The target was an archaeal HIT domain-containing protein.

Target sequence: MSDDCVFCKIVKGEIPAEVFLANDEFIVILDANPKVEGHMLVIPKEHYDNFMDLPSGMYEKFLSTAKDAIEKLGVKDFNLIVNNGKDAGQVVGHLHLHILPRKDGDGFEIGA

Starting minibinder sequence: QSEEEIREIFEEKARRAIRLVNRYLKQGKISPENGELLLEYLLTDIYLDYKFSLKHGKYAGFPR

Computed backbone of the complex, before any changes:
């Protein structure tokens, strides 16, 4: 029986990823197919299907981990995006938050 | 942006994804099964943005 969750495999070290930072509950990795320079993902180490499944005590840590990554990267302008459910465009069924650093002229348009 | 310009952007992204997975395979950092899973994920994401970009005439898409 094979595990088909890419993010679980990344957390386990079975699929390589560039880890930008981590804490006890979350990792932040560089997206392997970045939409913009510095595109990162905040991913819980435990598998949760979507945003509604996080334990109530972990929502603050989820966002503070994103904040820590943004501060380390040193960018002022950014999007934070969680796509929740397939109708919202979630493809991998493991909760993740996108950090998209933005700057004038980056040329990417979200949902044009 | 012309259709040709959009196509070139996404062809380069696809080449980068293939090279990345091939590098991991050659280095022994990923099993063949996991390499296939990763490549499928990356190419699906690239293809969806390509179709969206063609529809809208510019580099565009959704983080997934």
């Amino acid at each position: 029986m094979s595990d088909d969750c890419v993010f679980c495999k990344i957390v386990k070290g079975e699929i390589p990823a560039e880890v930008f930072l981590a804490n006890d509950e979350f990792i932040v990795i560089l997206d392997a197919n970045p939409k913009v320079e510095g595109h990162m993902l905040v991913i819980p180490k435990e598998h949760y299907d979507n945003f509604m499944d996080l334990p109530s005590g972990m929502y603050e840590k989820f966002l503070s981990t994103a904040k820590d990554a943004i501060e380390k990267l040193g960018v002022k302008d950014f999007n934070l995006i969680v796509n929740n459910g397939k109708d919202a465009g979630q493809v991998v069924g493991h909760l993740h938050l996108h950090i998209l650093p933005r700057k004038d002229g980056d040329g990417f348009e979200i949902g044009a | 942006q012309s259709e040709e310009e959009i196509r070139e952007i996404f062809e380069e992204k696809a080449r980068r994804a293939i090279r990345l997975v091939n590098r991991y395979l050659k280095q022994g950092k990923i099993s063949p099964e996991n390499g296939e899973l990763l490549l499928e994920y990356l190419l699906t994401d690239i293809y969806l943005d390509y179709k969206f970009s063609l529809k809208h005439g510019k580099y565009a898409g959704f983080p997934r």

All structures and binding effects described here were inferred by computation, and none was observed in an experiment.

## Round 1: position 42

The first swap was leucine 42 to alanine, in the binder's second helix, where the leucine had rested against Ala32 in a target loop. The swap appeared to impair predicted binding.

Ala42 made no lasting contact with the target. A methyl group was probably too short to fill the leucine's space, whether against the target or within the binder. The starting design remained the running best.

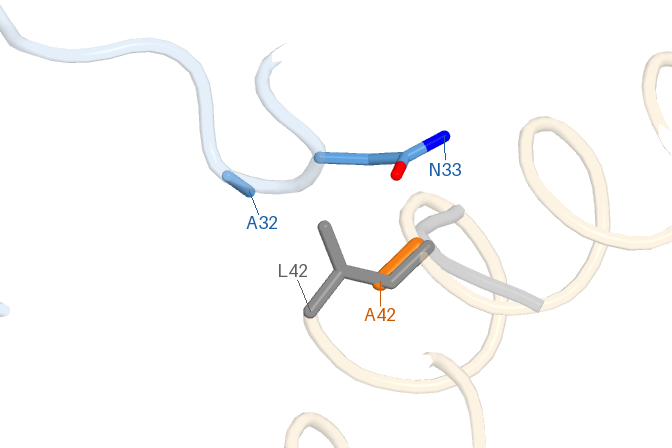
Leucine 42 to alanine beside target Ala32 and Asn33, with the old side chain in gray, the new one in orange and the target's residues in blue. These views use one predicted model apiece and draw its polar contacts as dashes; the text counts only contacts that most of the models share.

## Round 2: position 37

Also in the second helix, the binder was changed by leucine 37 to methionine. The leucine had lain against the target's Asp4, Val6 and Lys9. The variant's predicted grip was about as tight as before.

Met37 reached the same residues, which suggested that a flexible hydrophobic chain could cover this patch as well as a branched one. Leucine was retained.

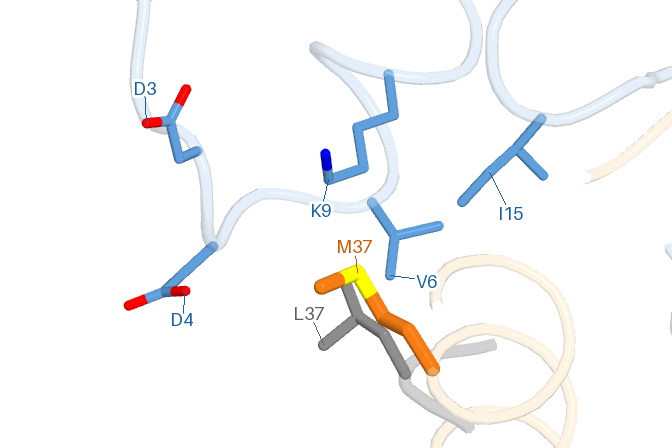
Leucine 37 to methionine, with target residues including Asp4, Val6 and Lys9.

## Round 3: position 12

This round tried glutamate 12 to arginine in the binder's first helix, where the glutamate had no regular partner on the target. Against the running best, the swap likely tied on predicted binding.

Arg12 found no partner either, although the binder's Arg16 gained a hydrogen bond to the backbone of target Ala32. The reversed charge was probably too far from the target to matter, and it was not carried forward.

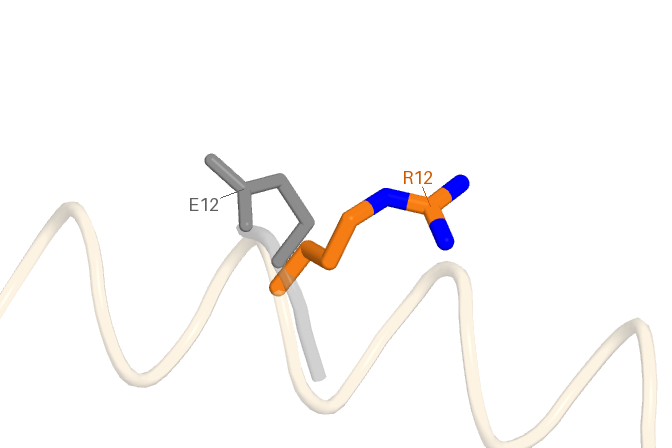
Glutamate 12 to arginine, with no target residue near enough to be drawn.

## Round 4: positions 49 and 58

Two binder swaps came together: aspartate 49 to tyrosine in the second helix, and lysine 58 to alanine in the C-terminal loop. The aspartate had formed a salt bridge with target Lys35, while the lysine had both packed and paired its charge with target Glu109. With both introduced, the modelled complex was about as tight as before.

Tyr49 lay against the target's Lys35 and Phe108, and Ala58 fell out of contact. Among other changes, the binder's Tyr59 lost its backbone hydrogen bond with Glu109. New aromatic packing may have offset the lost salt bridges, but the two effects could not be separated. Neither swap was kept.

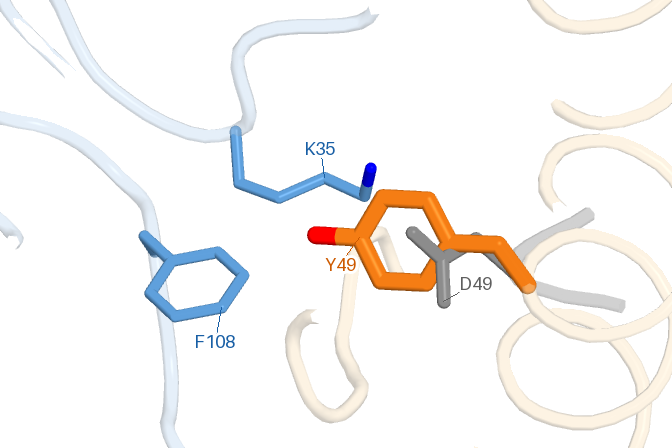
Aspartate 49 to tyrosine, with target Lys35 and Phe108.

## Round 5: positions 38 and 52

The binder's second helix was changed by leucine 38 to tyrosine and phenylalanine 52 to glutamate. The leucine had touched target Ile15, and the phenylalanine had sat against target Gly111. What followed was a predicted enhancement of binding.

Tyr38 kept Ile15 and extended to target Val6, while Glu52 stayed against Gly111. The larger ring may have covered the hydrophobic patch more fully, and the glutamate may have suited a partly exposed site, but neither swap was tested alone. The binder's Leu42 also lost its contact with target Ala32, so that contact may not have been the whole explanation in round 1. This variant became the running best.

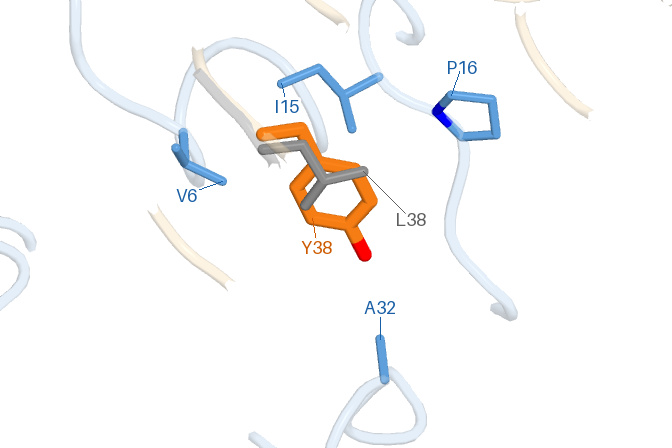
Leucine 38 to tyrosine, with target Val6, Ile15, Pro16 and Ala32.

## Round 6: position 64

The binder's last residue was swapped, arginine 64 to histidine. The arginine had leaned on target Val91, with its charge near the similarly positive Lys35, and its backbone had hydrogen-bonded to target His96 and His98. The swap appeared to leave predicted binding unchanged.

His64 kept the Val91 packing and the bond to His96, and traded the His98 bond for a backbone bond with Val91. Since these bonds ran through the binder's main chain, the side chain's identity may have mattered little. Arginine stayed.

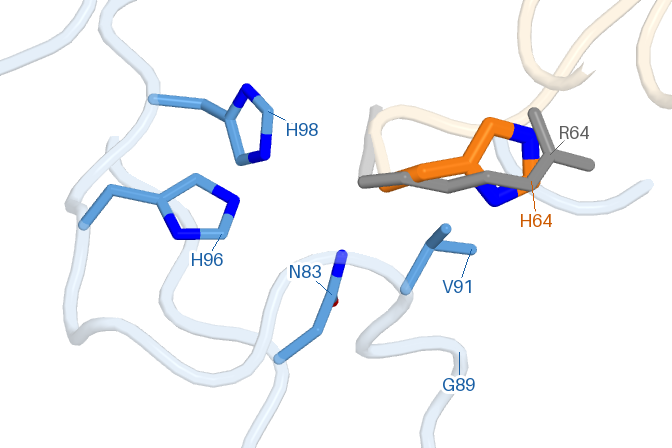
Arginine 64 to histidine, with target residues including Val91, His96 and His98.

## Round 7: positions 30 and 34

This round combined isoleucine 30 to leucine, in the loop between the binder's helices, with asparagine 34 to glycine, in the second helix. The isoleucine had covered target Ile15 and Pro16. The asparagine had packed against target Lys9 and Ile15 and hydrogen-bonded to Lys9. The variant's computed grip was no tighter or looser than before.

Leu30 covered the same residues, but Gly34 only grazed Ile15. The bond to Lys9 seemed dispensable, although new contacts elsewhere, such as binder Asp49 with target Asn33, could have masked a cost. Both swaps were set aside.

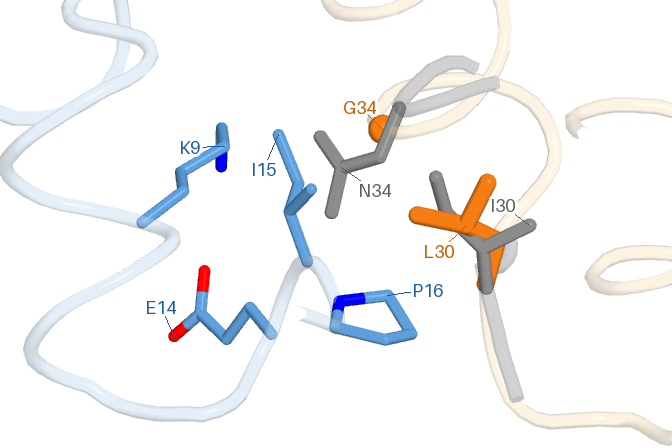
Isoleucine 30 to leucine and asparagine 34 to glycine, with target Lys9, Glu14, Ile15 and Pro16.

## Round 8: position 29

In the same connecting loop, the swap was lysine 29 to arginine. The binder's lysine had only brushed target Glu14 and Pro16. Against the running best, the predictions pointed to a tie.

Arg29 settled against Pro16 but formed no salt bridge with Glu14. A little more packing at the rim was apparently not enough to matter, and lysine was retained.

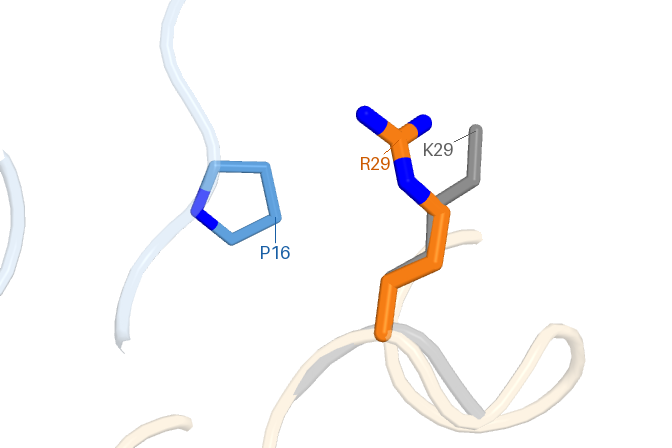
Lysine 29 to arginine, with target Pro16.

## Round 9: positions 45 and 61

The binder received aspartate 45 to glutamate in the second helix and glycine 61 to asparagine in the C-terminal loop. The aspartate had hydrogen-bonded to target Asn33 and formed a salt bridge with Lys35, while lying near the negative Asp31. The glycine had made backbone hydrogen bonds with target Glu109 and Gly111. With these swaps introduced, the complex was predicted to be no different in strength.

Glu45 made only glancing contact with target Asn33, Lys35 and Val91, and Asn61 lay against Lys35. The binder's Pro63 gained packing with target Phe108, and its Arg64 gained a backbone bond with Val91. These gains, with relief from the repulsion of Asp31, may have balanced the lost bonds. The running best stood.

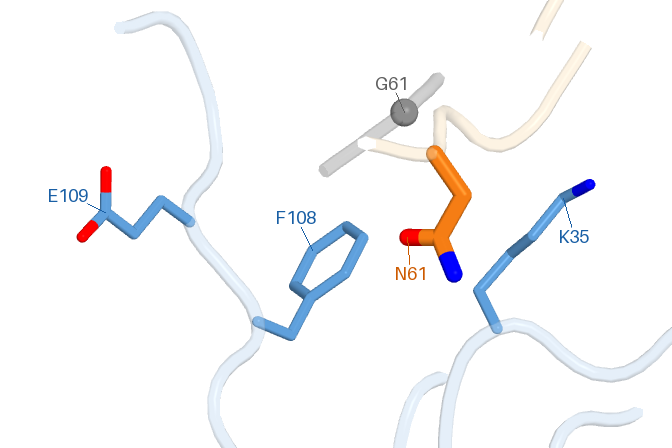
Glycine 61 to asparagine, with target Lys35, Phe108 and Glu109.

## Round 10: position 49

The binder was changed by aspartate 49 to glutamate. In the running best, this aspartate both touched target Lys35 and formed a salt bridge with it. No net effect on predicted binding followed.

Glu49 preserved both interactions and added a hydrogen bond to target Asn33. Elsewhere, binder His56 engaged target Ala112, while binder Tyr59 lost its bond to the Lys35 backbone. Either acid seemed able to reach the flexible lysine, and aspartate was kept.

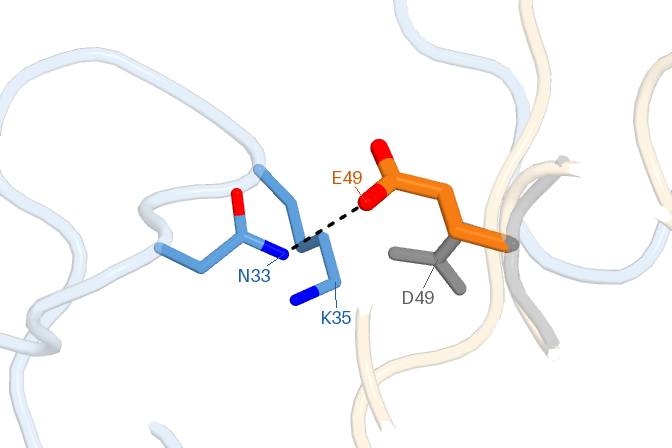
Aspartate 49 to glutamate, with target Asn33 and Lys35.

## Round 11: position 24

This round tried tyrosine 24 to phenylalanine in the binder's first helix, where the tyrosine had rested on target Pro16. The swap appeared to have no effect on computed binding.

Phe24 rested on Pro16 too. Aromatic rings pack well against proline, so the ring probably supplied the contact with little help from the hydroxyl. The swap was not adopted.

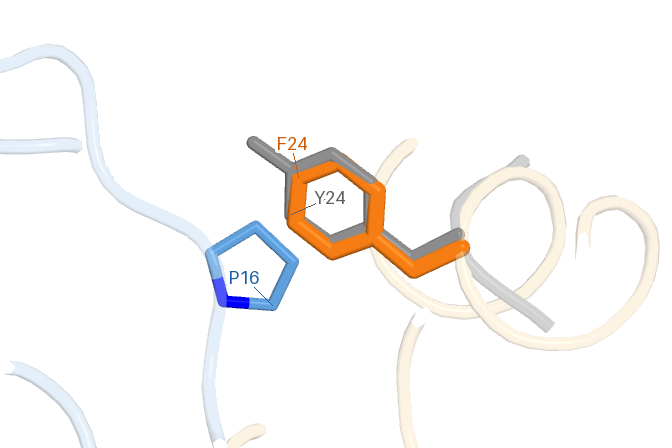
Tyrosine 24 to phenylalanine, with target Pro16.

## Round 12: position 34

The next binder swap was asparagine 34 to valine, replacing the side chain that hydrogen-bonded to target Lys9 and lay against both Lys9 and Ile15. The variant's expected grip was much the same as before.

Val34 kept the packing without the hydrogen bond. Together with the glycine in round 7, this suggested that the bond added little, perhaps because water could satisfy the lysine equally well. Asparagine remained.

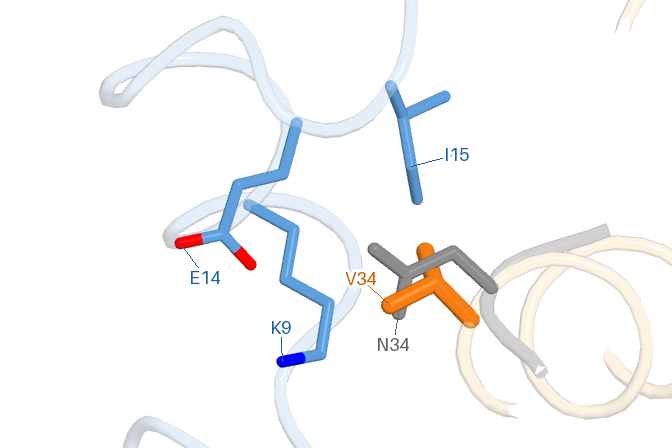
Asparagine 34 to valine, with target Lys9, Glu14 and Ile15.

## Round 13: position 56

At the end of the binder's second helix, the swap was histidine 56 to methionine. The histidine had only skimmed target Gly111 and Ala112. Against the running best, the variant likely drew level on modelled binding.

Met56 lay against target Glu109 instead. A nonpolar chain probably had little to gain beside this charged loop residue, and histidine stayed.

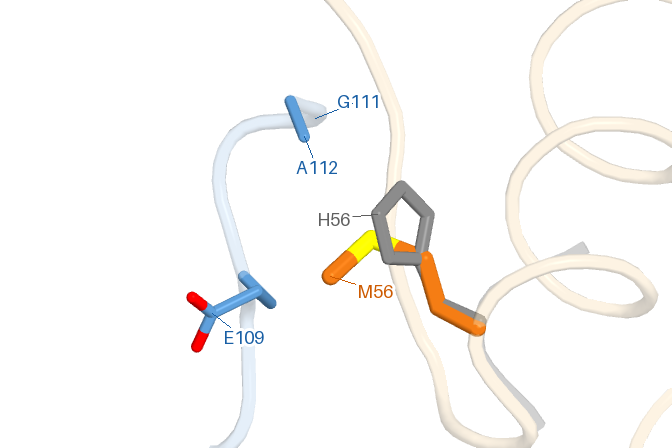
Histidine 56 to methionine, with target Glu109, Gly111 and Ala112.

## Round 14: positions 45 and 62

Aspartate 45 to glutamate returned, now with phenylalanine 62 to asparagine in the binder's C-terminal loop. The aspartate had bonded to target Asn33 and Lys35 near Asp31, while the phenylalanine had made only light contact with target Lys35 and Gly111. When both were introduced, the predicted complex was neither tighter nor weaker.

Glu45 again lost the polar bonds and merely brushed target Lys35 and Val91. Asn62 grazed the target's Lys35, Asn83, Ile110 and Gly111. As in round 9, the aspartate's bonds may have been worth little once repulsion from Asp31 was counted. Neither swap was carried forward.

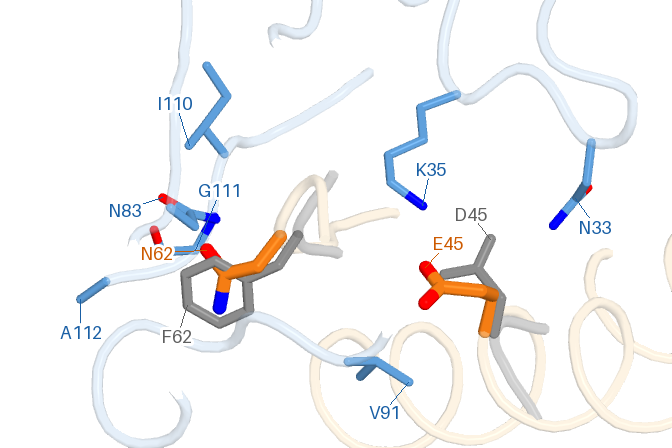
Phenylalanine 62 to asparagine and aspartate 45 to glutamate, with target residues including Asn33, Lys35, Asn83, Val91 and Gly111.

## Round 15: position 10

The binder's first helix was changed by phenylalanine 10 to lysine, at a site with no persistent target contact. The predicted result was stronger binding.

Lys10 did not engage the target either. Elsewhere, the binder's Asp49 gained a hydrogen bond to target Asn33, its His56 bonded to the Ala112 backbone, and its Pro63 met Phe108, while Ile46, Glu52 and Lys58 of the binder lost packing. Similar changes had appeared in tied rounds, so the contacts did not explain the gain. An indirect effect on the binder's fold or charge was possible. The variant became the running best.

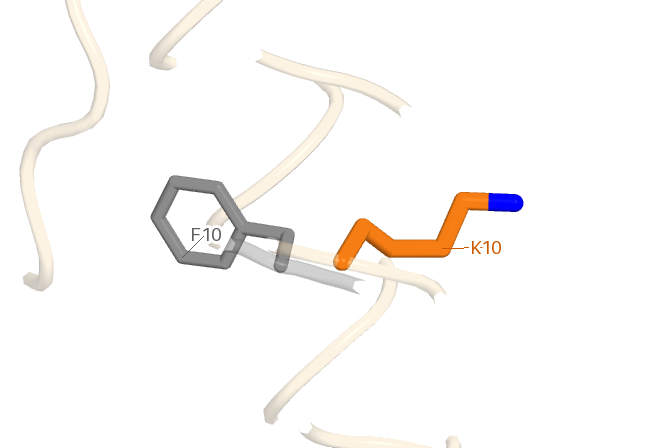
Phenylalanine 10 to lysine, with no target residue within drawing range.

## Round 16: position 63

In the binder's C-terminal loop, the swap was proline 63 to tyrosine. The proline had nestled against target His98 and Phe108, with its backbone hydrogen-bonded to target Asn83. The swap appeared to impair predicted binding severely.

Tyr63 held no stable contact, and the binder shifted on the target. Its Asp49 lost the bonds to target Asn33 and Lys35, and its His56 lost the bond to Ala112. The compact proline had probably both fitted a confined site and restrained the loop, which a bulky tyrosine could not do. Proline was retained.

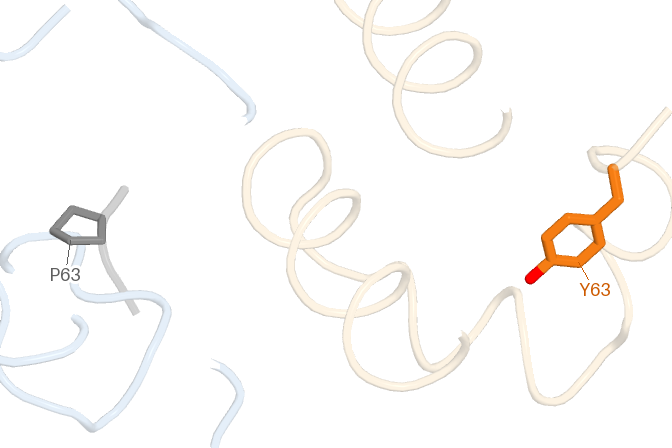
Proline 63 to tyrosine, with the old binder laid onto the new pose and no target residue near enough to be drawn.

## The overall best design

The best design came from round 15 and carried leucine 38 to tyrosine, phenylalanine 52 to glutamate and phenylalanine 10 to lysine. It was predicted to bind far better than the start, and its interface was modelled with confidence.

Final sequence: QSEEEIREIKEEKARRAIRLVNRYLKQGKISPENGELYLEYLLTDIYLDYKESLKHGKYAGFPR

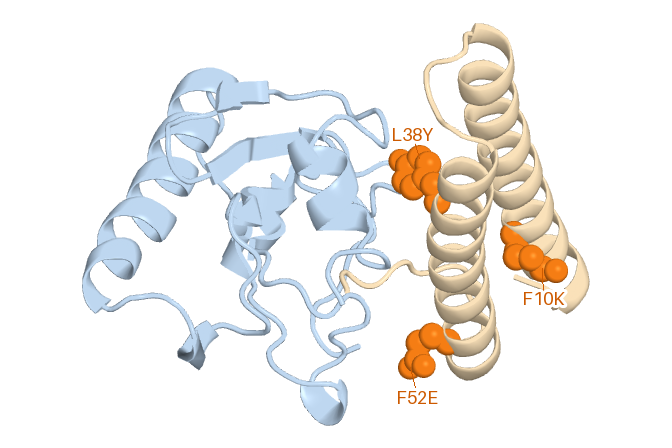
The whole final complex, with the target in pale blue, the binder in pale orange and the side chains that differ from the start as orange spheres.

## What this target wants from a binder

The predictions favored hydrophobic cover over the target's Val6, Ile15 and Pro16. The binder supplied it with an aromatic ring at 24, aliphatic chains at 30 and 37, and tyrosines at 38 and 41. Tyr41, which also reached target Val92, was never varied, and Tyr38 was favored only together with Glu52. Away from the interface, lysine was preferred to phenylalanine at binder position 10.

The binder's C-terminal loop provided another anchor. There the predictions favored a compact proline at 63 against target His98 and Phe108, with backbone hydrogen bonds from positions 63 and 64 to target Asn83, His96 and His98. Between these anchors, binder Asp45 and Asp49 met target Asn33 and Lys35, and binder Lys58 paired with Glu109. These polar positions tolerated the swaps tried, mostly in pairs, as did binder positions 29, 34 and 56 singly.

The predictions argued against trimming the binder's Leu42 to alanine and, most strongly, against replacing its Pro63 with a bulky residue such as tyrosine.